The binder covers a long, mostly helical surface of MobC, a bacterial relaxosome protein involved in plasmid mobilization. Leucines, valines, a methionine and a tryptophan make much of this surface hydrophobic, with polar side chains between them and a short loop at one end.

Target sequence: MAKRKRDVPVLFWVSAEELELIRQKMQQYGTENLSAYLRKMALDGYVVQLDLPELKELVSLMRYSSNNLNQLTRKVHETGRVYDADLEDISQRQKQLWEGVKEILTQLSKLS

Starting design, a 75-residue minibinder: GLEERRRELEALWEETDAKIEHPELRRLVRQDHELWDALIERIAEAGGPEAERVRARLYDMLIEEAREVIAVANQ

Co-folded model of the target and the binder:
């Protein structure tokens, strides 16, 4: 018997519902080999850390920033003017947004 | 000048986009860039020396931030 190339076990638990969903995806892919499928998805898949608190905070900041920028854009259209207070407001929010982006990039660099 | 600043920001934003691999983060950053482009375009349409001063200030801020993000992404 040839020497095993894959000699490290990986163990995890899924619910019965999760296993059914995995098997449906495997059927669409055209395989019945669970270990091969999971290994391929882990190696070729892109890991997204959707439970990062920083990402949830960034989504909220982006929604608020989008509203502020859109409002200022309309105000400039209607008045033809840009007020210093409005510039300070959007600058402050942009700083907060980019600190969030930098924090996420830092957390992602720890995973690679 | 303003045109030189605009070109520098565009180059930095292209580099930022290339360095962000996380799909959701990249989408949020692209959305932010589009909103800033819309605002700056509207200010340019208003015209005059005040509009030029404001655009220069915004470009300088955005350029500085883009450089910082790229520096973090290169770590």
């Amino acid at each position: 018997m040839a020497k095993r190339k894959r000699d490290v076990p990986v163990l995890f638990w899924v619910s019965a519902e999760e296993l059914e969903l995995i098997r449906q995806k495997m059927q669409q892919y055209g395989t019945e080999n669970l270990s091969a499928y999971l290994r391929k998805m882990a190696l070729d898949g892109y890991v997204v850390q959707l439970d990062l608190p920083e990402l949830k905070e960034l989504v909220s900041l982006m929604r608020y920033s989008s509203n502020n920028l859109n409002q200022l854009t309309r105000k400039v259209h209607e008045t033809g003017r840009v007020y210093d207070a409005d510039l300070e407001d959007i600058s402050q929010r942009q700083k907060q947004l980019w600190e969030g982006v930098k924090e996420i990039l830092t957390q992602l660099s720890k995973l690679s | 000048g303003l045109e030189e600043r605009r070109r520098e920001l565009e180059a930095l934003w292209e580099e930022t986009d290339a360095k962000i691999e996380h799909p959701e983060l990249r989408r949020l950053v692209r959305q932010d860039h589009e909103l800033w482009d819309a605002l700056i375009e509207r200010i340019a349409e208003a015209g005059g020396p005040e509009a030029e001063r404001v655009r220069a200030r915004l470009y300088d801020m955005l350029i500085e931030e883009a450089r910082e993000v790229i520096a973090v992404a290169n770590q």

The binder meets MobC mainly through its helices 2 and 3. Each round makes one or more substitutions in the running best and is compared with it. Every structure described here, and every gain, loss or absence of change in stability, is computed rather than measured. Residues belong to the binder unless assigned to the target, MobC.

## Round 1: H22N

H22N, in the loop before helix 2, is predicted to destabilize the complex. The histidine rests against target V48 and L108 and makes a backbone hydrogen bond to target Y46. With asparagine, the binder cannot be placed reliably, so its new contacts are unknown.

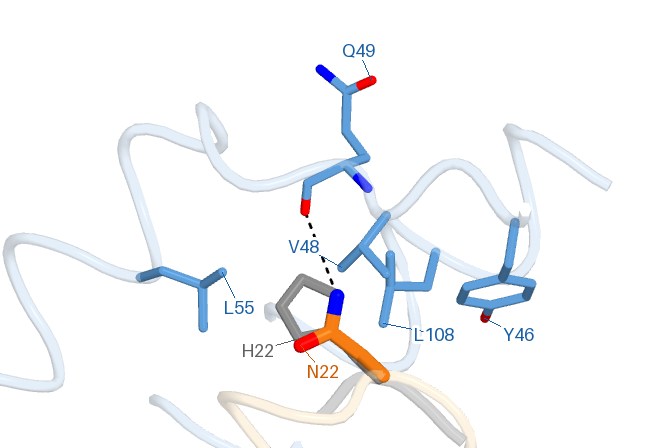
H22N, with the old side chain in gray, the new one in orange, and target residues including Y46, V48 and L108 in blue. Here and below, any dashes link polar atoms that lie close in one sampled model; the description keeps to bonds found in a majority of the models.

## Round 2: L39E

L39E, on helix 2, is predicted to stabilize the complex and becomes the running best. Leucine lies against target L72 and T73, whereas glutamate meets target L69 and hydrogen-bonds to target T73. Its carbon stem and polar tip plausibly suit this mixed patch. The binder also shifts, bringing L28 onto target V59 and I43 onto target T73 and giving R42 a backbone hydrogen bond to target H77, so the benefit may be spread out.

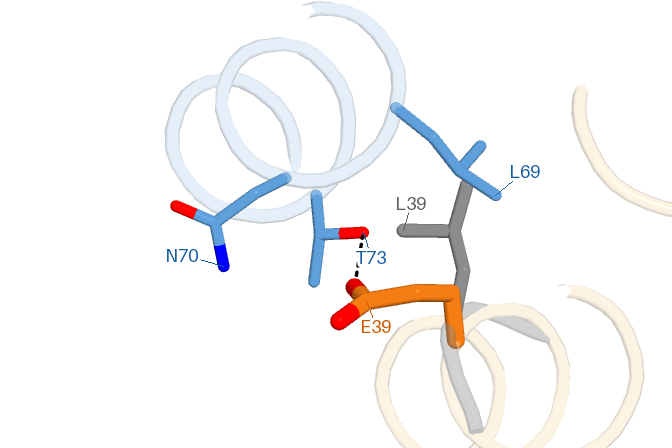
L39E beside target L69, N70 and T73, with the old binder overlaid on the new pose.

## Round 3: E65V and V72D

Together, E65V and V72D on helix 3 are predicted to destabilize the complex greatly. E65 originally touches target W98 and V72 touches target K102, but the variant has no dependable binding arrangement. Aspartate near a lysine may look attractive, yet it is also a poor helix former. Either substitution could be responsible.

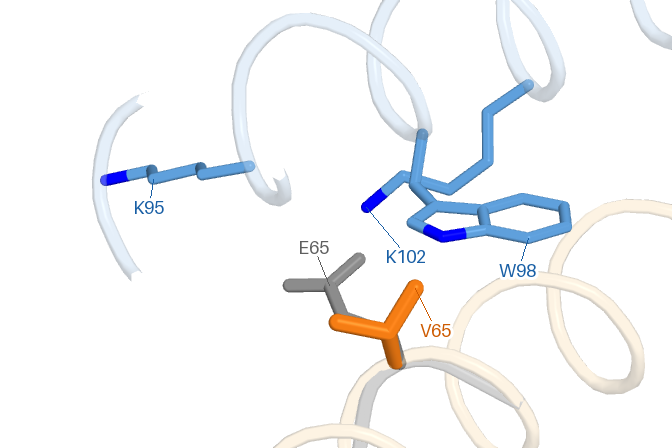
E65V near target K95, W98 and K102, with the variant overlaid on the earlier pose.

## Round 4: E39W and E65L

The prediction for E39W with E65L is a less stable complex. Tryptophan covers target L69, N70 and T73 but lacks glutamate's hydrogen bond to the threonine. Leucine keeps target W98 and adds target Q94 and K95, while I43 loses target V76. Broader packing may fail to repay these losses, although the two effects cannot be separated.

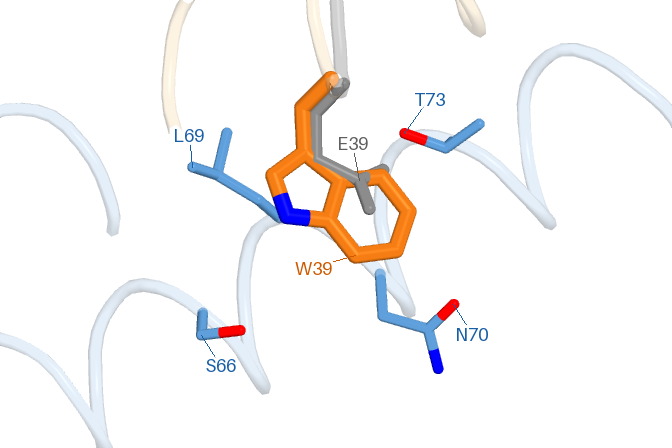
E39W beside target S66, L69, N70 and T73.

## Round 5: L35F

L35F, on helix 2, leaves predicted stability about the same and is not kept. Leucine touches target S66, and phenylalanine also reaches target L69. An extra hydrophobic contact does not necessarily improve a design.

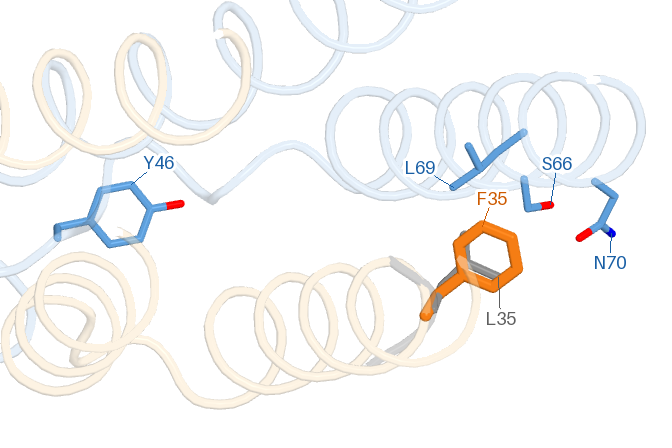
L35F near target S66, L69 and N70.

## Round 6: I43T

I43T, late in helix 2, is predicted to destabilize the complex. Isoleucine spans target T73 and V76, while threonine retains only the valine. R42 picks up target T73, but this apparently does not compensate for a smaller, more polar side chain at 43.

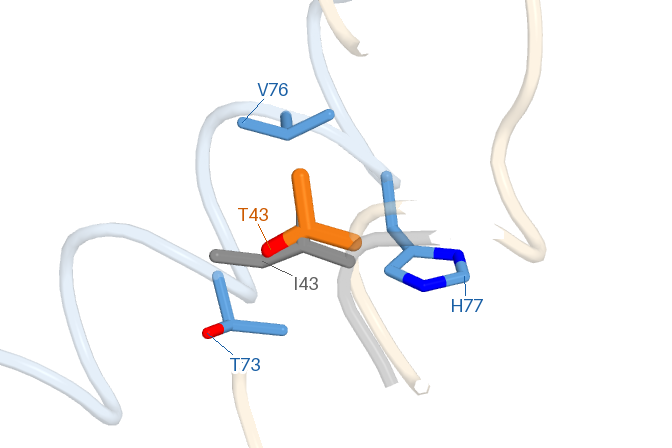
I43T beside target T73, V76 and H77.

## Round 7: I43H

A large predicted destabilization follows from I43H. Where isoleucine sits against target T73 and V76, histidine yields no trustworthy pose. As with threonine, a reasonable inference is that this spot prefers an aliphatic side chain to a polar one.

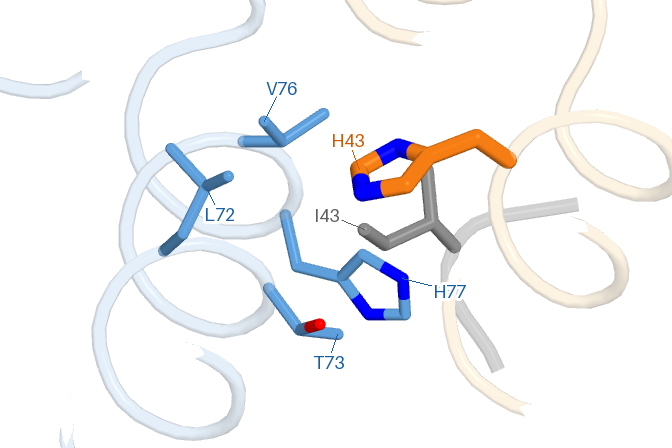
I43H near target L72, T73, V76 and H77.

## Round 8: E50K and E65S

E50K and E65S, both on helix 3, are predicted to destabilize the complex severely. E50 lies against G80 and R81 in the target loop and hydrogen-bonds to the backbone of target V82, while E65 touches target W98. The variant's placement is uncertain. Lysine cannot accept a hydrogen bond as glutamate does and may repel target R81, but its effect is not isolated.

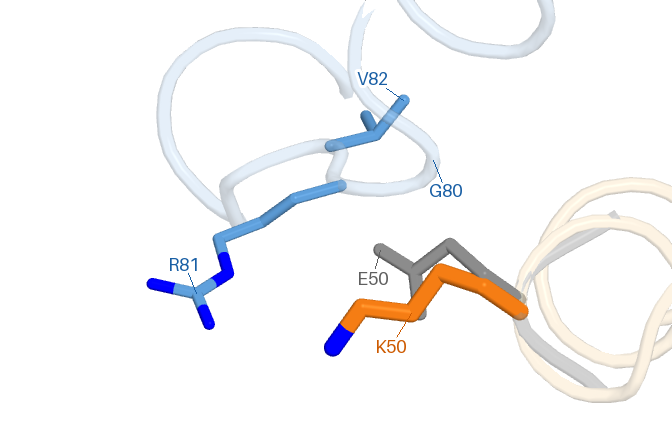
E50K near target G80, R81 and V82, with the variant overlaid on the earlier pose.

## Round 9: V69M

V69M, on helix 3, is predicted to be roughly neutral, so the running best stands. Methionine keeps valine's contacts with target W98 and K102 and extends to target V101 and L105. Elsewhere L35 loses target S66, and the longer reach brings no clear net gain.

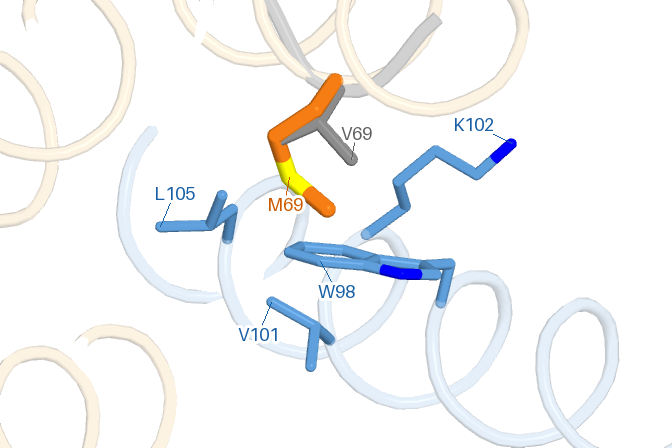
V69M among target W98, V101, K102 and L105.

## Round 10: Q31R and R57L

Combining Q31R on helix 2 with R57L on helix 3 sharply lowers predicted stability. Q31 has no consistent partner, whereas R57 forms a salt bridge with target D84 and leans on target L87. Leucine cannot make that bridge, which is a plausible cause, though the pair gives no reliable structure in which to check.

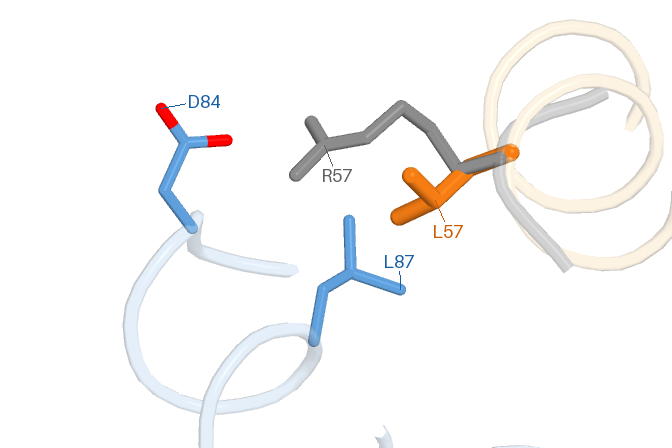
R57L near target D84 and L87, with the variant overlaid on the earlier pose.

## Round 11: H22S

H22S makes little difference to predicted stability and is set aside. In the running best, histidine rests on target L108, which serine only grazes. The ring therefore seems dispensable here. Asparagine fares worse in the starting design, and the contacts do not explain that difference.

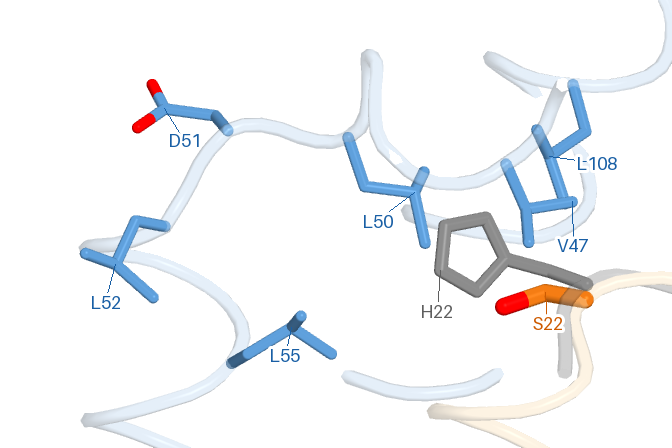
H22S with target residues including L52, L55 and L108.

## Round 12: E24V and L28S

E24V and L28S, early in helix 2, are predicted to destabilize the complex strongly. E24 only brushes target V48 and L55, while L28 nestles against target V59 and M62. No convincing pose emerges for the variant. Serine probably gives up useful hydrophobic packing, though valine may contribute to the loss.

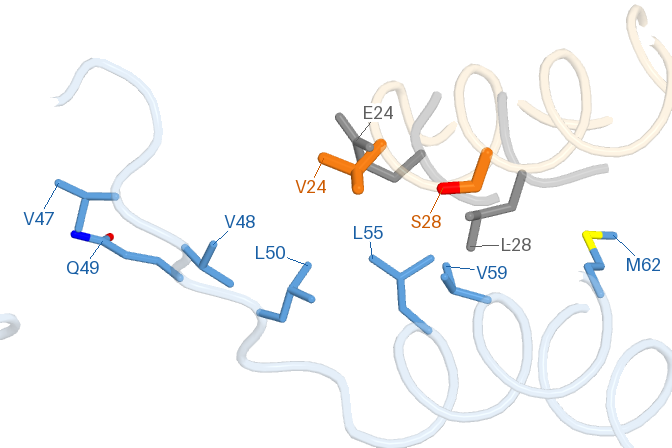
L28S and E24V near target V48, L55, V59 and M62.

## Round 13: R42H and V54L

R42H on helix 2 with V54L on helix 3 is predicted to destabilize the complex. Histidine keeps the backbone hydrogen bond to target H77, adds another bond to it, and lies against target T73 and H77. Leucine keeps target V82 but trades target V76 for L72. Meanwhile I43 loses target V76, and R53 loses its hydrogen bond to the target V82 backbone and its salt bridge with target D84. These neighboring losses may outweigh the local gains.

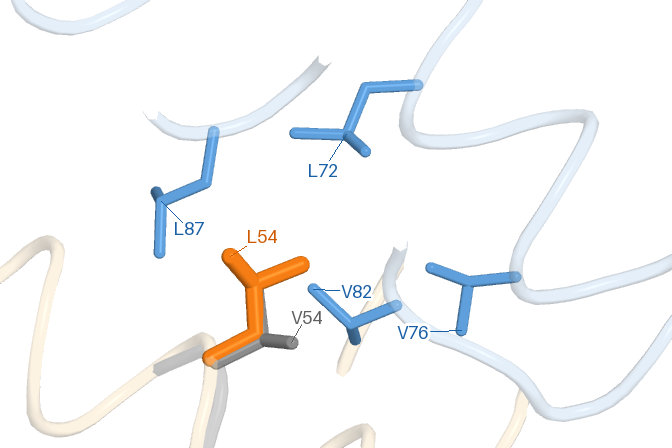
V54L among target L72, V76, V82 and L87, with the old binder overlaid on the new pose.

## Round 14: I43W and A73V

Predicted stability falls with I43W and A73V. Tryptophan keeps target V76 but exchanges target T73 for V82. Near the end of helix 3, valine settles on target L105, which alanine scarcely reaches. E24 gains target L55, but V29 loses target V101, H33 loses target W98, and R42 loses its bond to target H77. The added bulk may disturb how helix 2 sits.

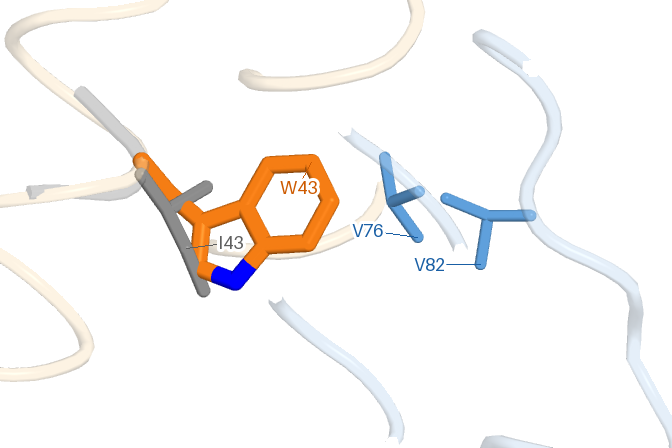
I43W beside target V76 and V82, with the old binder overlaid on the new pose.

## Round 15: Q31M and V72Q

Q31M with V72Q is predicted to destabilize the complex. Position 31 goes from no lasting contact to a glancing one with target M62, and Q72 touches target K102 just as valine does. The binder shifts and M61 loses target Q94, possibly a cost with little to offset it.

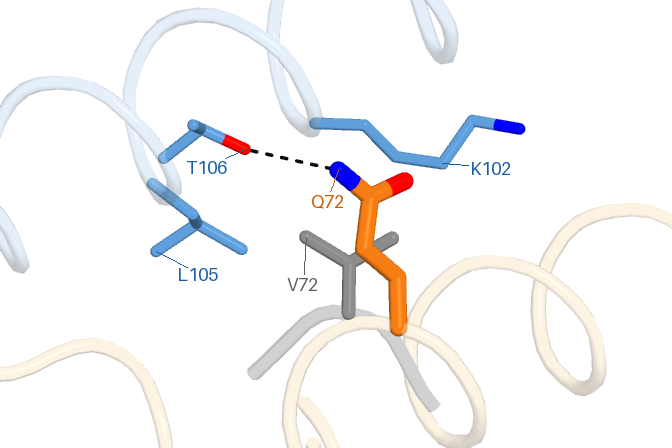
V72Q near target K102, L105 and T106.

## Round 16: D32H and V72Y

D32H with V72Y is predicted to stabilize the complex greatly, and both join L39E in the running best. On helix 2, histidine keeps aspartate's contact with target M62, adds target L97 and hydrogen-bonds to target Q94. On helix 3, tyrosine stays against target K102 and hydrogen-bonds to target T106.

Elsewhere, E39 gains packing and a hydrogen bond with target N70, and L58 reaches target L69. V29 loses target V101, L35 loses target S66, and W36 loses its bond to target Q94. Both new rings combine a packing surface with a polar group, which may explain the gain, but the credit belongs to the pair.

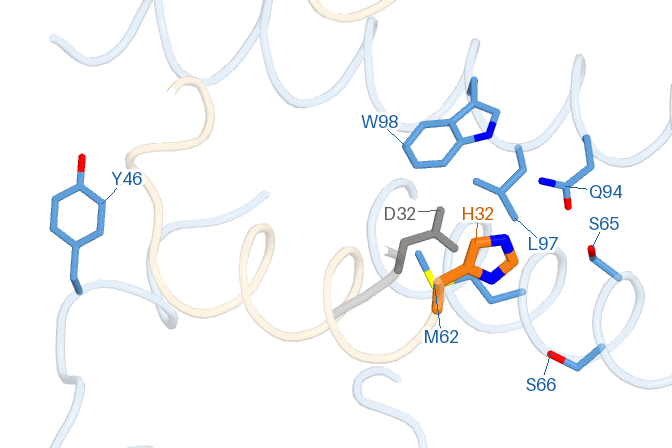
D32H among target residues including M62, Q94 and L97.

## Round 17: E65G

E65G is predicted to leave the complex about as stable as before and is not carried forward. Glutamate now packs against and hydrogen-bonds to target Q94 and W98, whereas glycine hardly meets the tryptophan. R57 loses its salt bridge with target D84, M61 trades target Q94 for L87, V69 gains target V101, and E68 approaches the like-charged target E99. These contacts do not readily explain the neutral result, which cautions against treating every modelled bond as essential.

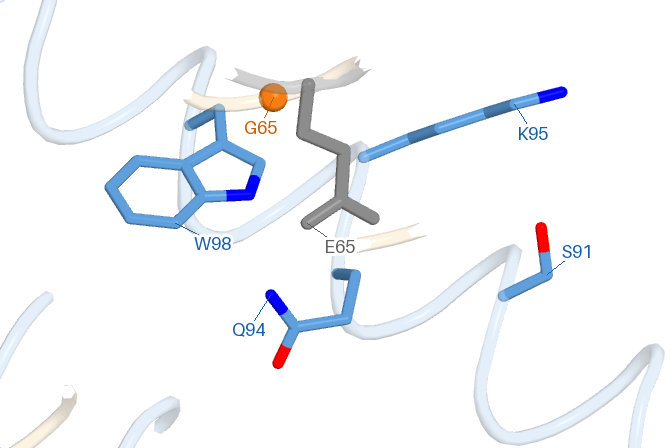
E65G near target S91, Q94, K95 and W98.

## The resulting design

The overall best comes from round 16. It carries D32H, L39E and V72Y and is predicted to form a much more stable complex than the starting design, with a confidently modelled interface.

Final sequence: GLEERRRELEALWEETDAKIEHPELRRLVRQHHELWDAEIERIAEAGGPEAERVRARLYDMLIEEAREVIAYANQ

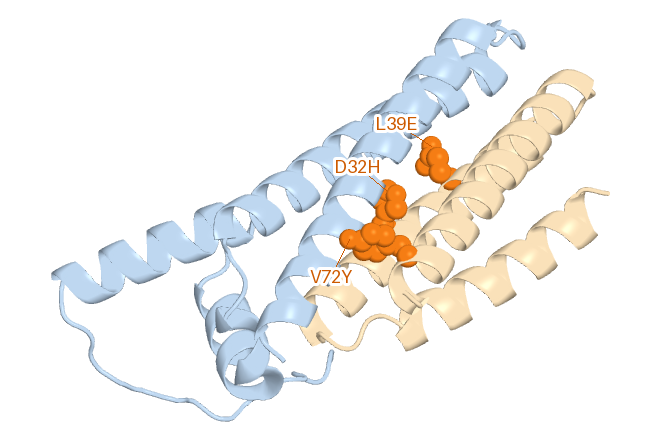
The whole final complex, with the target in pale blue, the binder in pale orange and the side chains changed by D32H, L39E and V72Y as orange spheres.

The predictions favor a binder that follows MobC's hydrophobic surface while hydrogen-bonding to the polar residues within it. Nonpolar side chains supply the packing: L25 on target I104 and L105, L28 on target V59 and M62, W36 and M61 around target I90, and a medium-sized aliphatic I43 on target T73 and V76. Side chains that both pack and bond suit the mixed patches: E39 at target N70 and T73, and, as a pair, H32 at target Q94 and Y72 at target T106. Acidic E50 and basic R53 and R57 engage the target loop and nearby target D84, though none is tested alone.

Positions 35 and 69 tolerate larger hydrophobic residues without clear benefit, 22 tolerates serine, and 65 tolerates glycine. The predictions argue against polar residues at 43 and, in the starting design, asparagine at 22. Less certainly, because the evidence comes from paired substitutions, they disfavor a small polar residue at 28, charge reversal at 50, and tryptophan at 39 or 43.